# Side-chain requirements for a nanobody against ParE

The site examined on the plasmid stabilization protein ParE from Azospirillaceae posed a problem of mixed chemistry. Its largely helical surface placed nonpolar side chains beside acidic ones, so a binder had to cover hydrophobic patches while accommodating carboxylates, which are costly to remove from water. All structures and binding outcomes described here came from computational prediction, not from measurement.

Target sequence: MPRAFFHPLAEQDLKDITYFIAQDDVDRALAFAEELEAICQKRALFPAAGKACDHLLSGGRCFPYKNYIIYYRSVPKLNAIEILHILHGARDHERIMRDEHYGH

Starting nanobody sequence: QVQLQESGGGLVQAGGSLRLSCAASGFTFSDYSFGWYRQAPGKEREFVAWIFTSGGALYADSVKGRFTISRDNAKNTVYLQMNSLKPEDTAVYYCARRNPYNPGKPDYWGQGTQVTVSS

Predicted starting complex, target first:
């Protein structure tokens, strides 16, 4: 079955989101973290359905989920997608991606 | 039949350590996330620690730096290493699981194991 894998940077994004929400409601934070992983696994079933986002992530795709944009790339050899970032829409995505050398 | 069986509780002096175990059976262990909650007498059950399917962990502020959650997929077991125990940690500790494809409150709980920390 197609799968989503998380790059270490995306794992850190997920942890940051979870701790931020947990300041208010830990059970909601845990449930949302599980929800984010589940939506990423659903995307792995249809890796080409996301929007191309070459200006931020060379060769990558993205899709929105609630107040977040999820960035990924296909890994066809593994029948998988790799989640590269999960970023709140209010953040400066261009700066974040530039600092990590994903785009041009 | 889904089972979560806690063990490792007991009486310990303040400053001491305990390791709790949660043995899981009746389902595919690696597909689920797990955690620990605790309930002291007269109080509501509160979150302690969580471990995701990825191995990432989250802790309540009251236990950060003292408790470590881990999982062993080969043994279908979740652990809670509790160090520097305080009388305030006295509670029944419950293992819980959550289905990542239907997230919400935990969907199954163990029976609990008593931890008592004396001064």
């Amino acid at each position: 079955m197609p799968r989503a894998f998380f790059h270490p940077l995306a794992e850190q994004d997920l942890k940051d989101i979870t701790y931020f929400i947990a300041q208010d409601d830990v059970d909601r934070a845990l449930a949302f973290a599980e929800e984010l992983e589940a939506i990423c696994q659903k995307r792995a079933l249809f890796p080409a359905a996301g929007k191309a986002c070459d200006h931020l992530l060379s060769g990558g795709r993205c899709f929105p989920y609630k107040n977040y944009i999820i960035y990924y790339r296909s890994v066809p050899k593994l029948n998988a997608i790799e989640i590269l970032h999960i970023l709140h829409g209010a953040r400066d995505h261009e700066r974040i991606m530039r600092d990590e050398h994903y785009g041009h | 039949q889904v089972q979560l069986q806690e063990s490792g509780g007991g009486l310990v002096q303040a400053g001491g350590s305990l390791r709790l175990s949660c043995a899981a059976s009746g389902f595919t262990f690696s597909d689920y996330s797990f955690g620990w909650y605790r309930q002291a007498p007269g109080k509501e059950r509160e979150f302690v620690a969580w471990i995701f399917t990825s191995g990432g962990a989250l802790y309540a502020d009251s236990v950060k730096g003292r408790f470590t959650i881990s999982r062993d997929n080969a043994k279908n077991t979740v652990y809670l290493q509790m160090n520097s125990l305080k009388p305030e940690d006295t509670a029944v500790y419950y293992c819980a699981r959550r289905n990542p494809y239907n997230p919400g409150k935990p969907d199954y709980w163990g029976q609990g194991t008593q931890v008592t920390v004396s001064s």

Residues were numbered sequentially along each chain, without an antibody numbering scheme. In the starting model, the binder's framework Phe47 lay against target Val26 and Leu30, and its Tyr37 hydrogen-bonded to target Asp27. The binding loops CDR1, CDR2 and CDR3 supplied the remaining contacts, and each reached target Glu34. Every variant was made from and compared with the baseline, the best design up to that point.

## 1. p.Ser33Glu

The CDR1 mutation p.Ser33Glu was predicted to diminish binding severely, and the starting design remained the baseline. Binder Ser33 had formed a hydrogen bond to target Glu34, whereas the variant could not be placed reliably on the target. Glutamate probably failed because it was longer than serine and could not donate that bond, with charge repulsion a possible further cost.

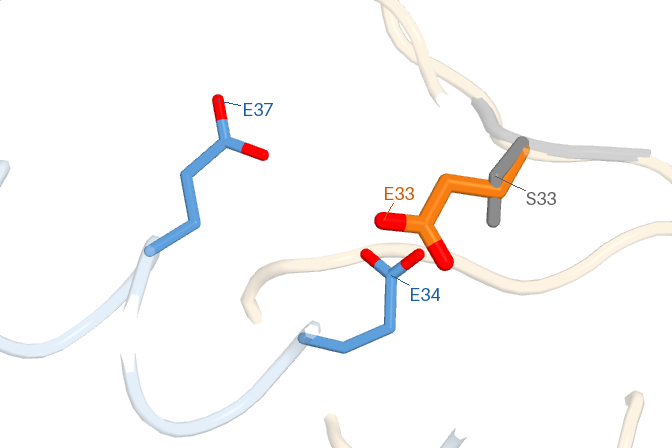
The p.Ser33Glu variant is laid onto the earlier pose, with the old side chain in gray, the new one in orange and target Glu34 and Glu37 in blue. Each close-up shows one of several predicted models, with close polar atoms joined by dashes; the text goes by what most predictions agree on, which may be fewer bonds.

## 2. p.Arg98Asn

In CDR3, p.Arg98Asn gave a better predicted binder, which became the baseline. Arginine had rested against target Leu30 and Glu34. Asparagine gave up Leu30 but stayed against Glu34 and hydrogen-bonded to it. Elsewhere, binder Tyr37 lost its bond to target Asp27, and binder Pro103 lost contact with target Ala31. A short, well-placed neutral donor apparently suited this acidic spot better than a long, positively charged side chain.

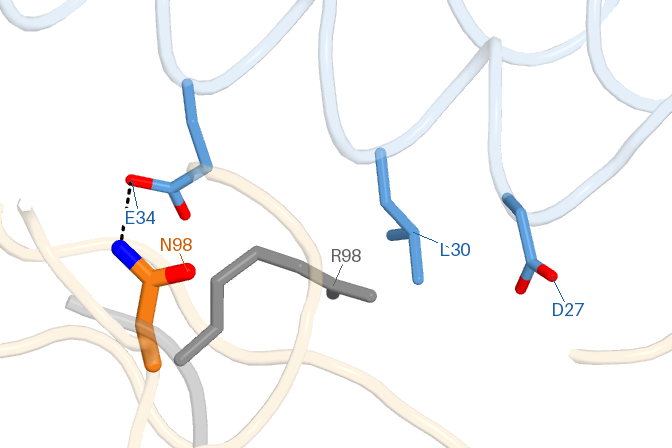
The p.Arg98Asn mutation is shown with target Asp27, Leu30 and Glu34.

## 3. p.Gly104Asp

Introducing p.Gly104Asp into CDR3 produced a far poorer predicted binder, and glycine was kept. Binder Gly104 had only grazed target Leu30, Ala31 and Glu34, yet no dependable complex emerged with aspartate. The loop may have passed too close to the helix to fit a side chain, particularly an acidic one near Glu34.

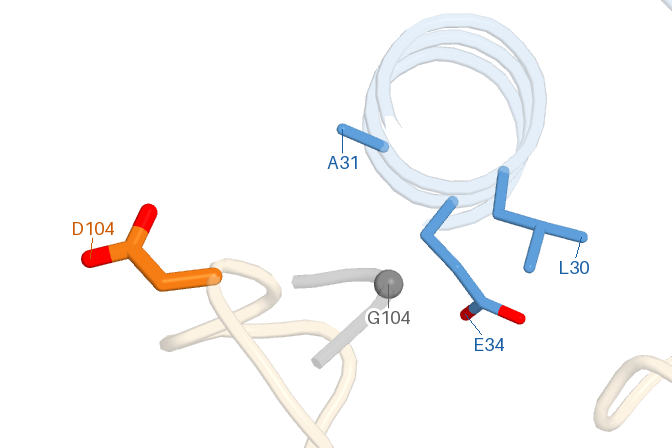
The p.Gly104Asp variant is overlaid on the earlier pose beside target Leu30, Ala31 and Glu34.

## 4. p.Gly104Glu

The longer acid of p.Gly104Glu was also predicted to diminish binding sharply and was discarded. Glycine's light contact with the target helix again gave way to an uncertain binding arrangement. An extra methylene evidently offered no escape, although the two acids could not distinguish an effect of charge from one of size.

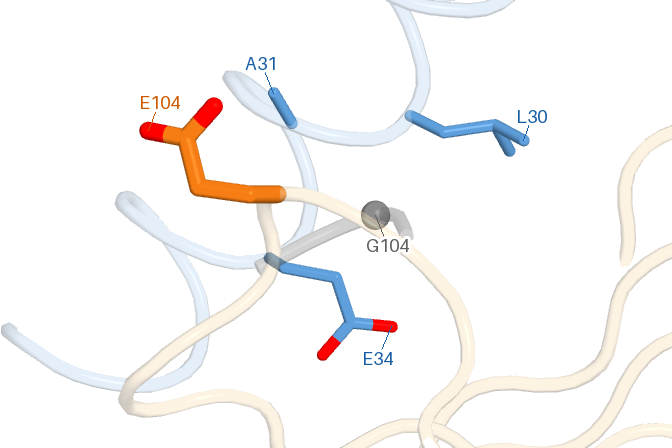
Target Leu30, Ala31 and Glu34 are drawn with p.Gly104Glu, superimposed on the earlier pose.

## 5. p.Ala57Met

With p.Ala57Met in CDR2, predicted binding was essentially unchanged, and the baseline stood. Alanine had brushed target Tyr19, while methionine made no consistent contact with the target. The added nonpolar surface presumably had no partner to bury itself against.

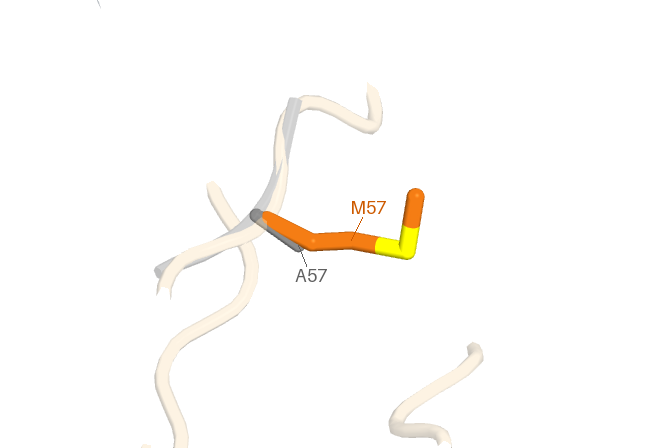
The p.Ala57Met mutation is shown with no target residue near enough to be drawn.

## 6. p.Gly104Ser

The p.Gly104Ser variant was a poorer predicted binder and was not retained. In place of glycine's faint contacts with target Leu30, Ala31 and Glu34, serine lay against Asp27, and binder Pro103 regained target Ala31. These added contacts did not explain the decline. Because even a small neutral residue carried a cost, tight space or a backbone shape favoring glycine seemed more likely than charge alone.

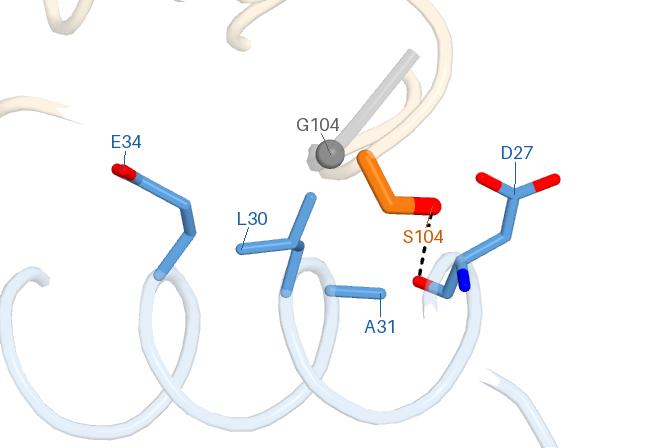
The p.Gly104Ser mutation appears with target Asp27, Leu30, Ala31 and Glu34.

## 7. p.Phe52His

Exchanging rings in CDR2 through p.Phe52His was predicted to diminish binding greatly, so phenylalanine stayed. In the baseline it had covered target Ala33, Glu34 and Glu37, but the histidine variant found no well-defined position. The larger, less polar phenyl ring probably made a better match for the alanine methyl group and the aliphatic stems of the glutamates.

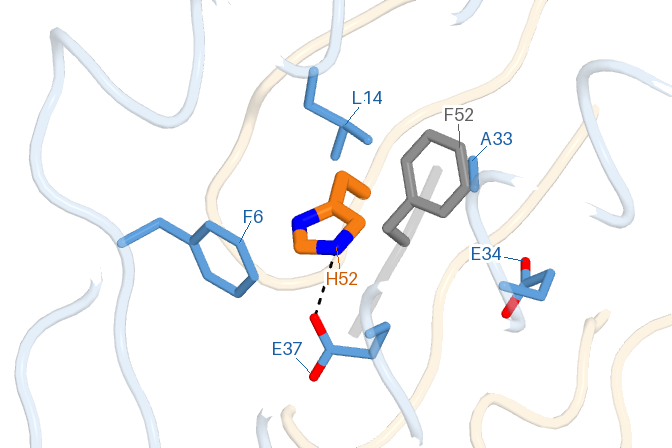
The p.Phe52His variant is laid onto the earlier pose with target Phe6, Leu14, Ala33, Glu34 and Glu37.

## 8. p.Tyr59Phe

The CDR2 mutation p.Tyr59Phe left predicted binding about level and was not carried forward. Both residues hydrogen-bonded to target Tyr19 through their backbone. That bond did not involve the binder's side-chain hydroxyl, which plausibly explained why removing it mattered little.

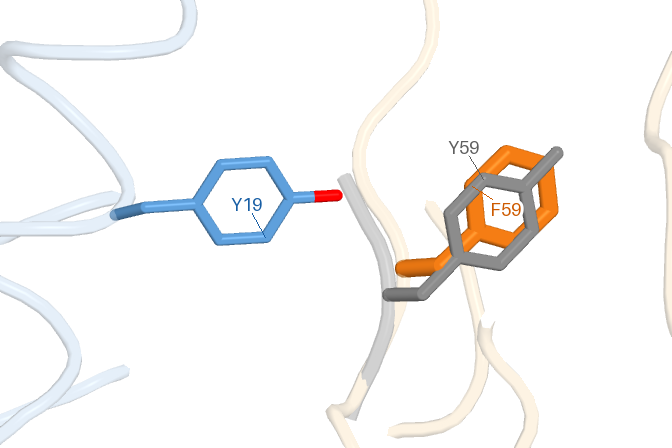
The p.Tyr59Phe mutation is shown beside target Tyr19.

## 9. p.Leu58Phe

At the neighboring position, p.Leu58Phe was predicted to boost binding and joined Asn98 in the baseline. Leucine had contacted target Thr18, Tyr19 and Leu30, whereas phenylalanine met Thr18, Tyr19 and Ala22. The backbone bond from binder Tyr59 to target Tyr19 was absent in this model. A broad aromatic face may have covered this stretch of helix well enough to outweigh that loss.

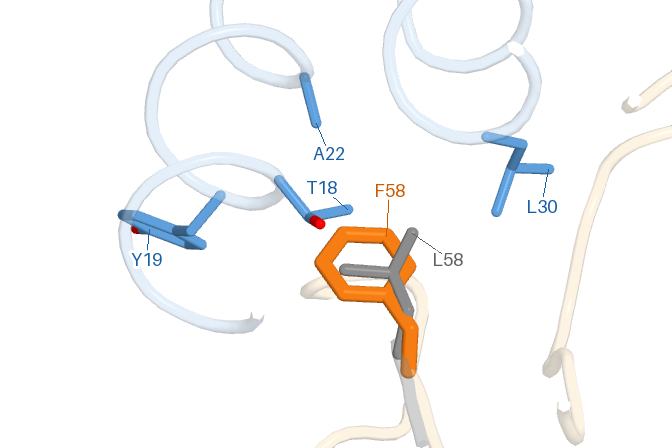
Target Thr18, Tyr19, Ala22 and Leu30 are drawn around p.Leu58Phe.

## 10. p.Phe58Asn

A much poorer predicted binder resulted from p.Phe58Asn, and Phe58 was retained. The ring had spanned target Thr18, Tyr19 and Ala22, and without it the complex could not be modelled with confidence. A small polar amide probably lacked the hydrophobic surface that leucine and phenylalanine had both supplied.

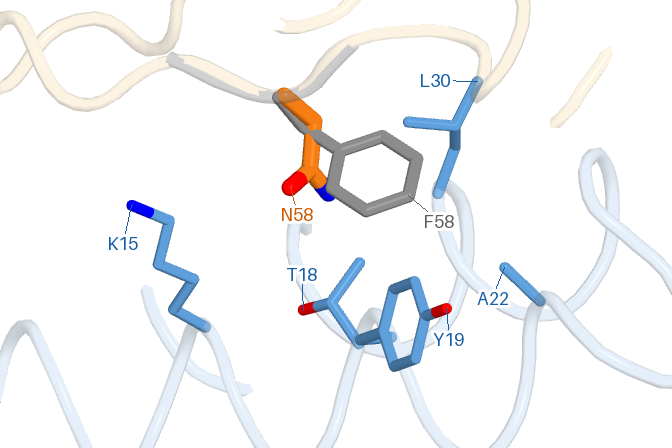
The p.Phe58Asn variant is overlaid on the earlier pose near target Lys15, Thr18, Tyr19, Ala22 and Leu30.

## 11. p.Gly104Trp

Back in CDR3, p.Gly104Trp was predicted to diminish binding drastically and was rejected. No reliable binding mode remained. Where glycine had skimmed target Leu30, Ala31 and Glu34, a bulky indole probably could not fit without displacing the loop.

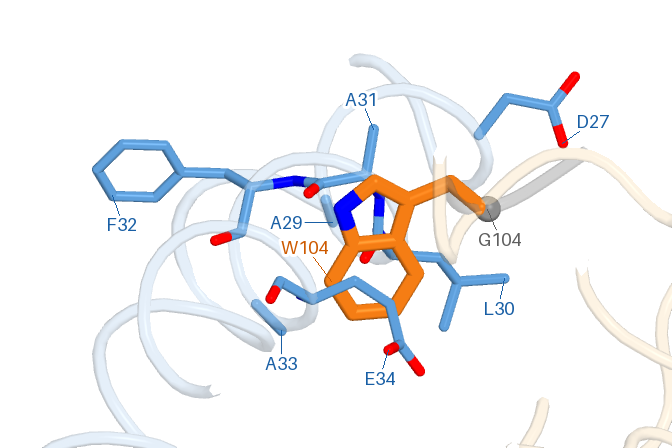
The p.Gly104Trp variant is superimposed on the earlier pose with target Asp27 and Ala29 through Glu34.

## 12. p.Gly104Ile

The p.Gly104Ile variant was likewise a far poorer predicted binder, leaving the baseline as it was. Isoleucine was chemically compatible with target Leu30 and Ala31, both close to the original glycine, but the variant's placement was uncertain. Its branched side chain may have crowded the helix or restricted the loop backbone.

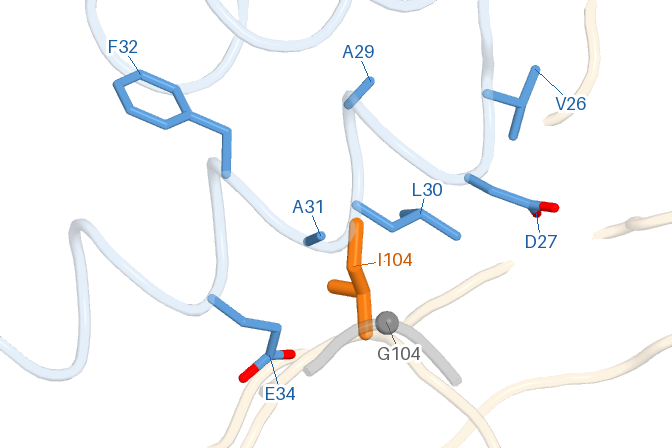
The p.Gly104Ile variant is laid onto the earlier pose among target residues including Asp27, Leu30, Ala31 and Glu34.

## 13. p.Ser54Phe

Predicted binding held roughly steady with the CDR2 mutation p.Ser54Phe, which was not adopted. Serine had hydrogen-bonded to target Glu37, while phenylalanine instead reached Phe6 on a target strand and Glu11 and Leu14 on a helix. Binder Thr53 gained packing against Glu37 as binder Phe52 lost it. The newly covered surface may simply have offset the interactions given up.

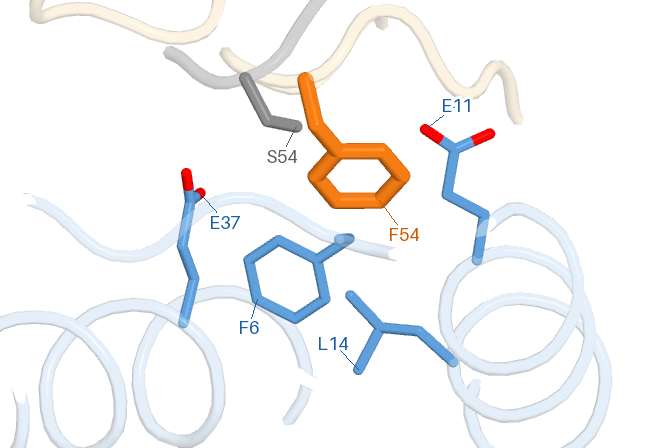
The p.Ser54Phe mutation appears with target Phe6, Glu11, Leu14 and Glu37.

## 14. p.Gly104Tyr

The mutation p.Gly104Tyr was predicted to diminish binding severely, and glycine again stayed. Its glancing approach to target Leu30, Ala31 and Glu34 was replaced by a poorly defined complex. Acidic, aliphatic and aromatic residues had all been very costly and serine less so, which suggested a need for minimal size or for glycine's backbone freedom.

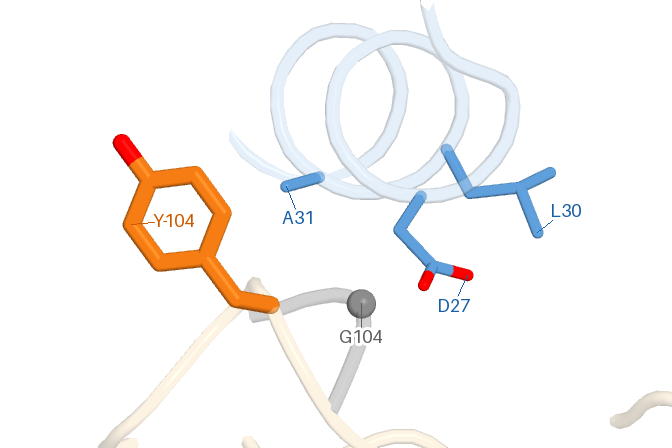
Target Asp27, Leu30 and Ala31 are shown with p.Gly104Tyr.

## 15. p.Ser33Leu

In CDR1, p.Ser33Leu yielded a much poorer predicted binder and was dropped. It removed the hydroxyl that had bonded to target Glu34, and the variant had no trustworthy orientation on the target. Since uncharged leucine fared badly just as glutamate had, the position appeared to require a small hydrogen-bond donor.

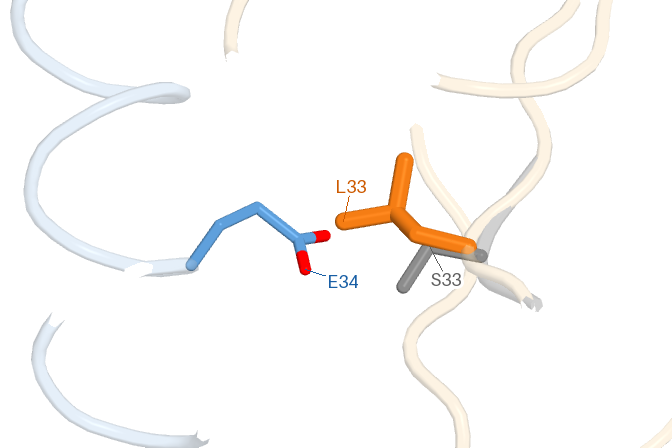
The p.Ser33Leu variant is overlaid on the earlier pose next to target Glu34.

## 16. p.Pro103Lys

The CDR3 variant p.Pro103Lys was a comparable predicted binder and did not replace the baseline. Proline had rested on target Glu34, and lysine kept that contact while extending to Glu35. The complementary charge brought no evident benefit, perhaps because solvation and side-chain flexibility offset the attraction.

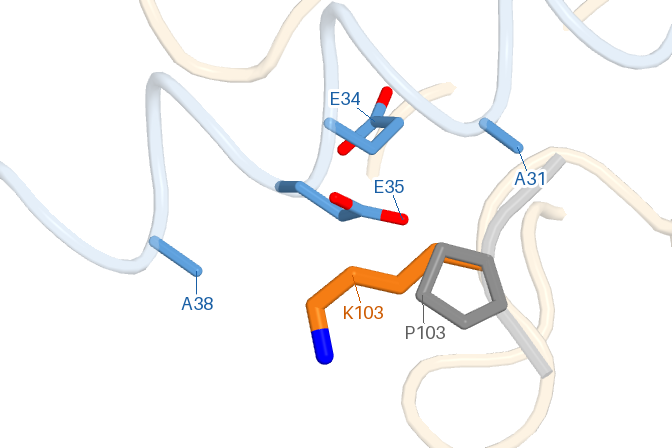
The p.Pro103Lys mutation is drawn with target Ala31, Glu34, Glu35 and Ala38.

## 17. p.Gly56Ile

Adding a side chain to CDR2 through p.Gly56Ile was predicted to boost binding, and this variant became the baseline. Glycine had made no persistent target contact, whereas isoleucine nestled against target Phe6, Glu11, Leu14 and Lys15. Binder Ser54 also gained contact with Phe6. This was much the same patch that Phe54 had reached, but covering it from position 56 preserved the serine's bond to target Glu37, which may explain the different outcome.

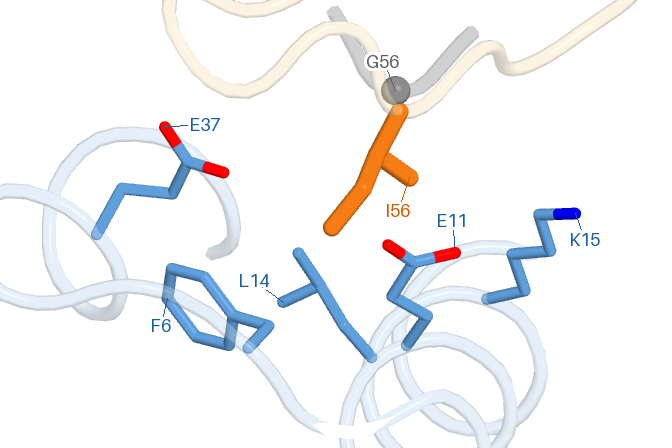
The p.Gly56Ile mutation is shown with target Phe6, Glu11, Leu14, Lys15 and Glu37.

## 18. p.Ala57Thr

The adjacent mutation p.Ala57Thr made no appreciable difference to predicted binding, and alanine was kept. Both residues made only marginal contact with target Lys15. Together with the methionine result, this suggested that the side chain at position 57 contributed little to the interface.

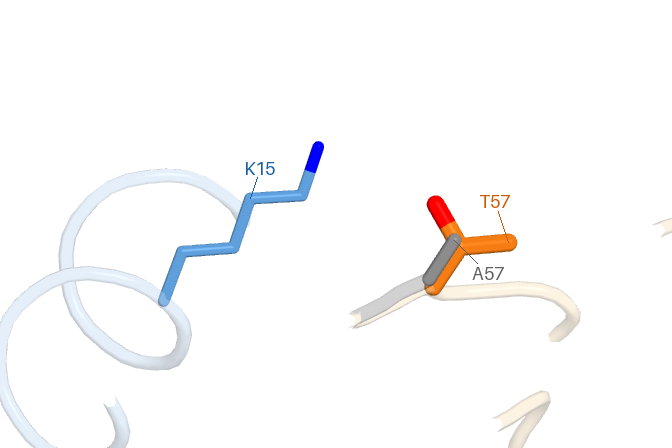
The p.Ala57Thr mutation appears beside target Lys15.

## The final design and the preferences of the site

The best design overall carried p.Gly56Ile/p.Leu58Phe/p.Arg98Asn. It was a far better predicted binder than the starting nanobody, and its interface was modelled with confidence.

Final sequence: QVQLQESGGGLVQAGGSLRLSCAASGFTFSDYSFGWYRQAPGKEREFVAWIFTSGIAFYADSVKGRFTISRDNAKNTVYLQMNSLKPEDTAVYYCARNNPYNPGKPDYWGQGTQVTVSS

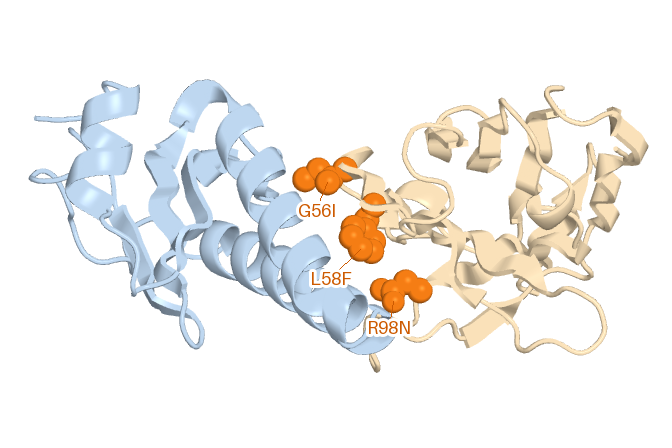
The whole final complex is shown with the target in pale blue, the binder in pale orange and the side chains of p.Gly56Ile/p.Leu58Phe/p.Arg98Asn as orange spheres.

In this model, target Glu34 accepted hydrogen bonds from binder Ser33 and Trp50, while binder Asn98 lay against it without its earlier bond. Binder Phe58 also reached target Leu30. Target Tyr19 was again bonded to the backbone of binder Tyr59 and was in contact with binder framework Lys64.

Overall, the predictions favored a broad hydrophobic face on the binder: isoleucine at 56 against target Phe6 and Leu14, phenylalanine at 58 over Thr18, Tyr19 and Ala22, and phenylalanine at 52 over Ala33. Binder Phe47 and Trp50, which were not varied, covered target Leu30. Near the target's acids, the preferred binder residues were compact, neutral and polar, with Ser33 and Asn98 at Glu34, while Ser54 bonded to Glu37. Binder positions 54, 57, 59 and 103 tolerated the replacements tried without clear gain. The predictions argued against larger residues lacking a donor at 33, polar replacements at 52 or 58, and every tested alternative to glycine at 104.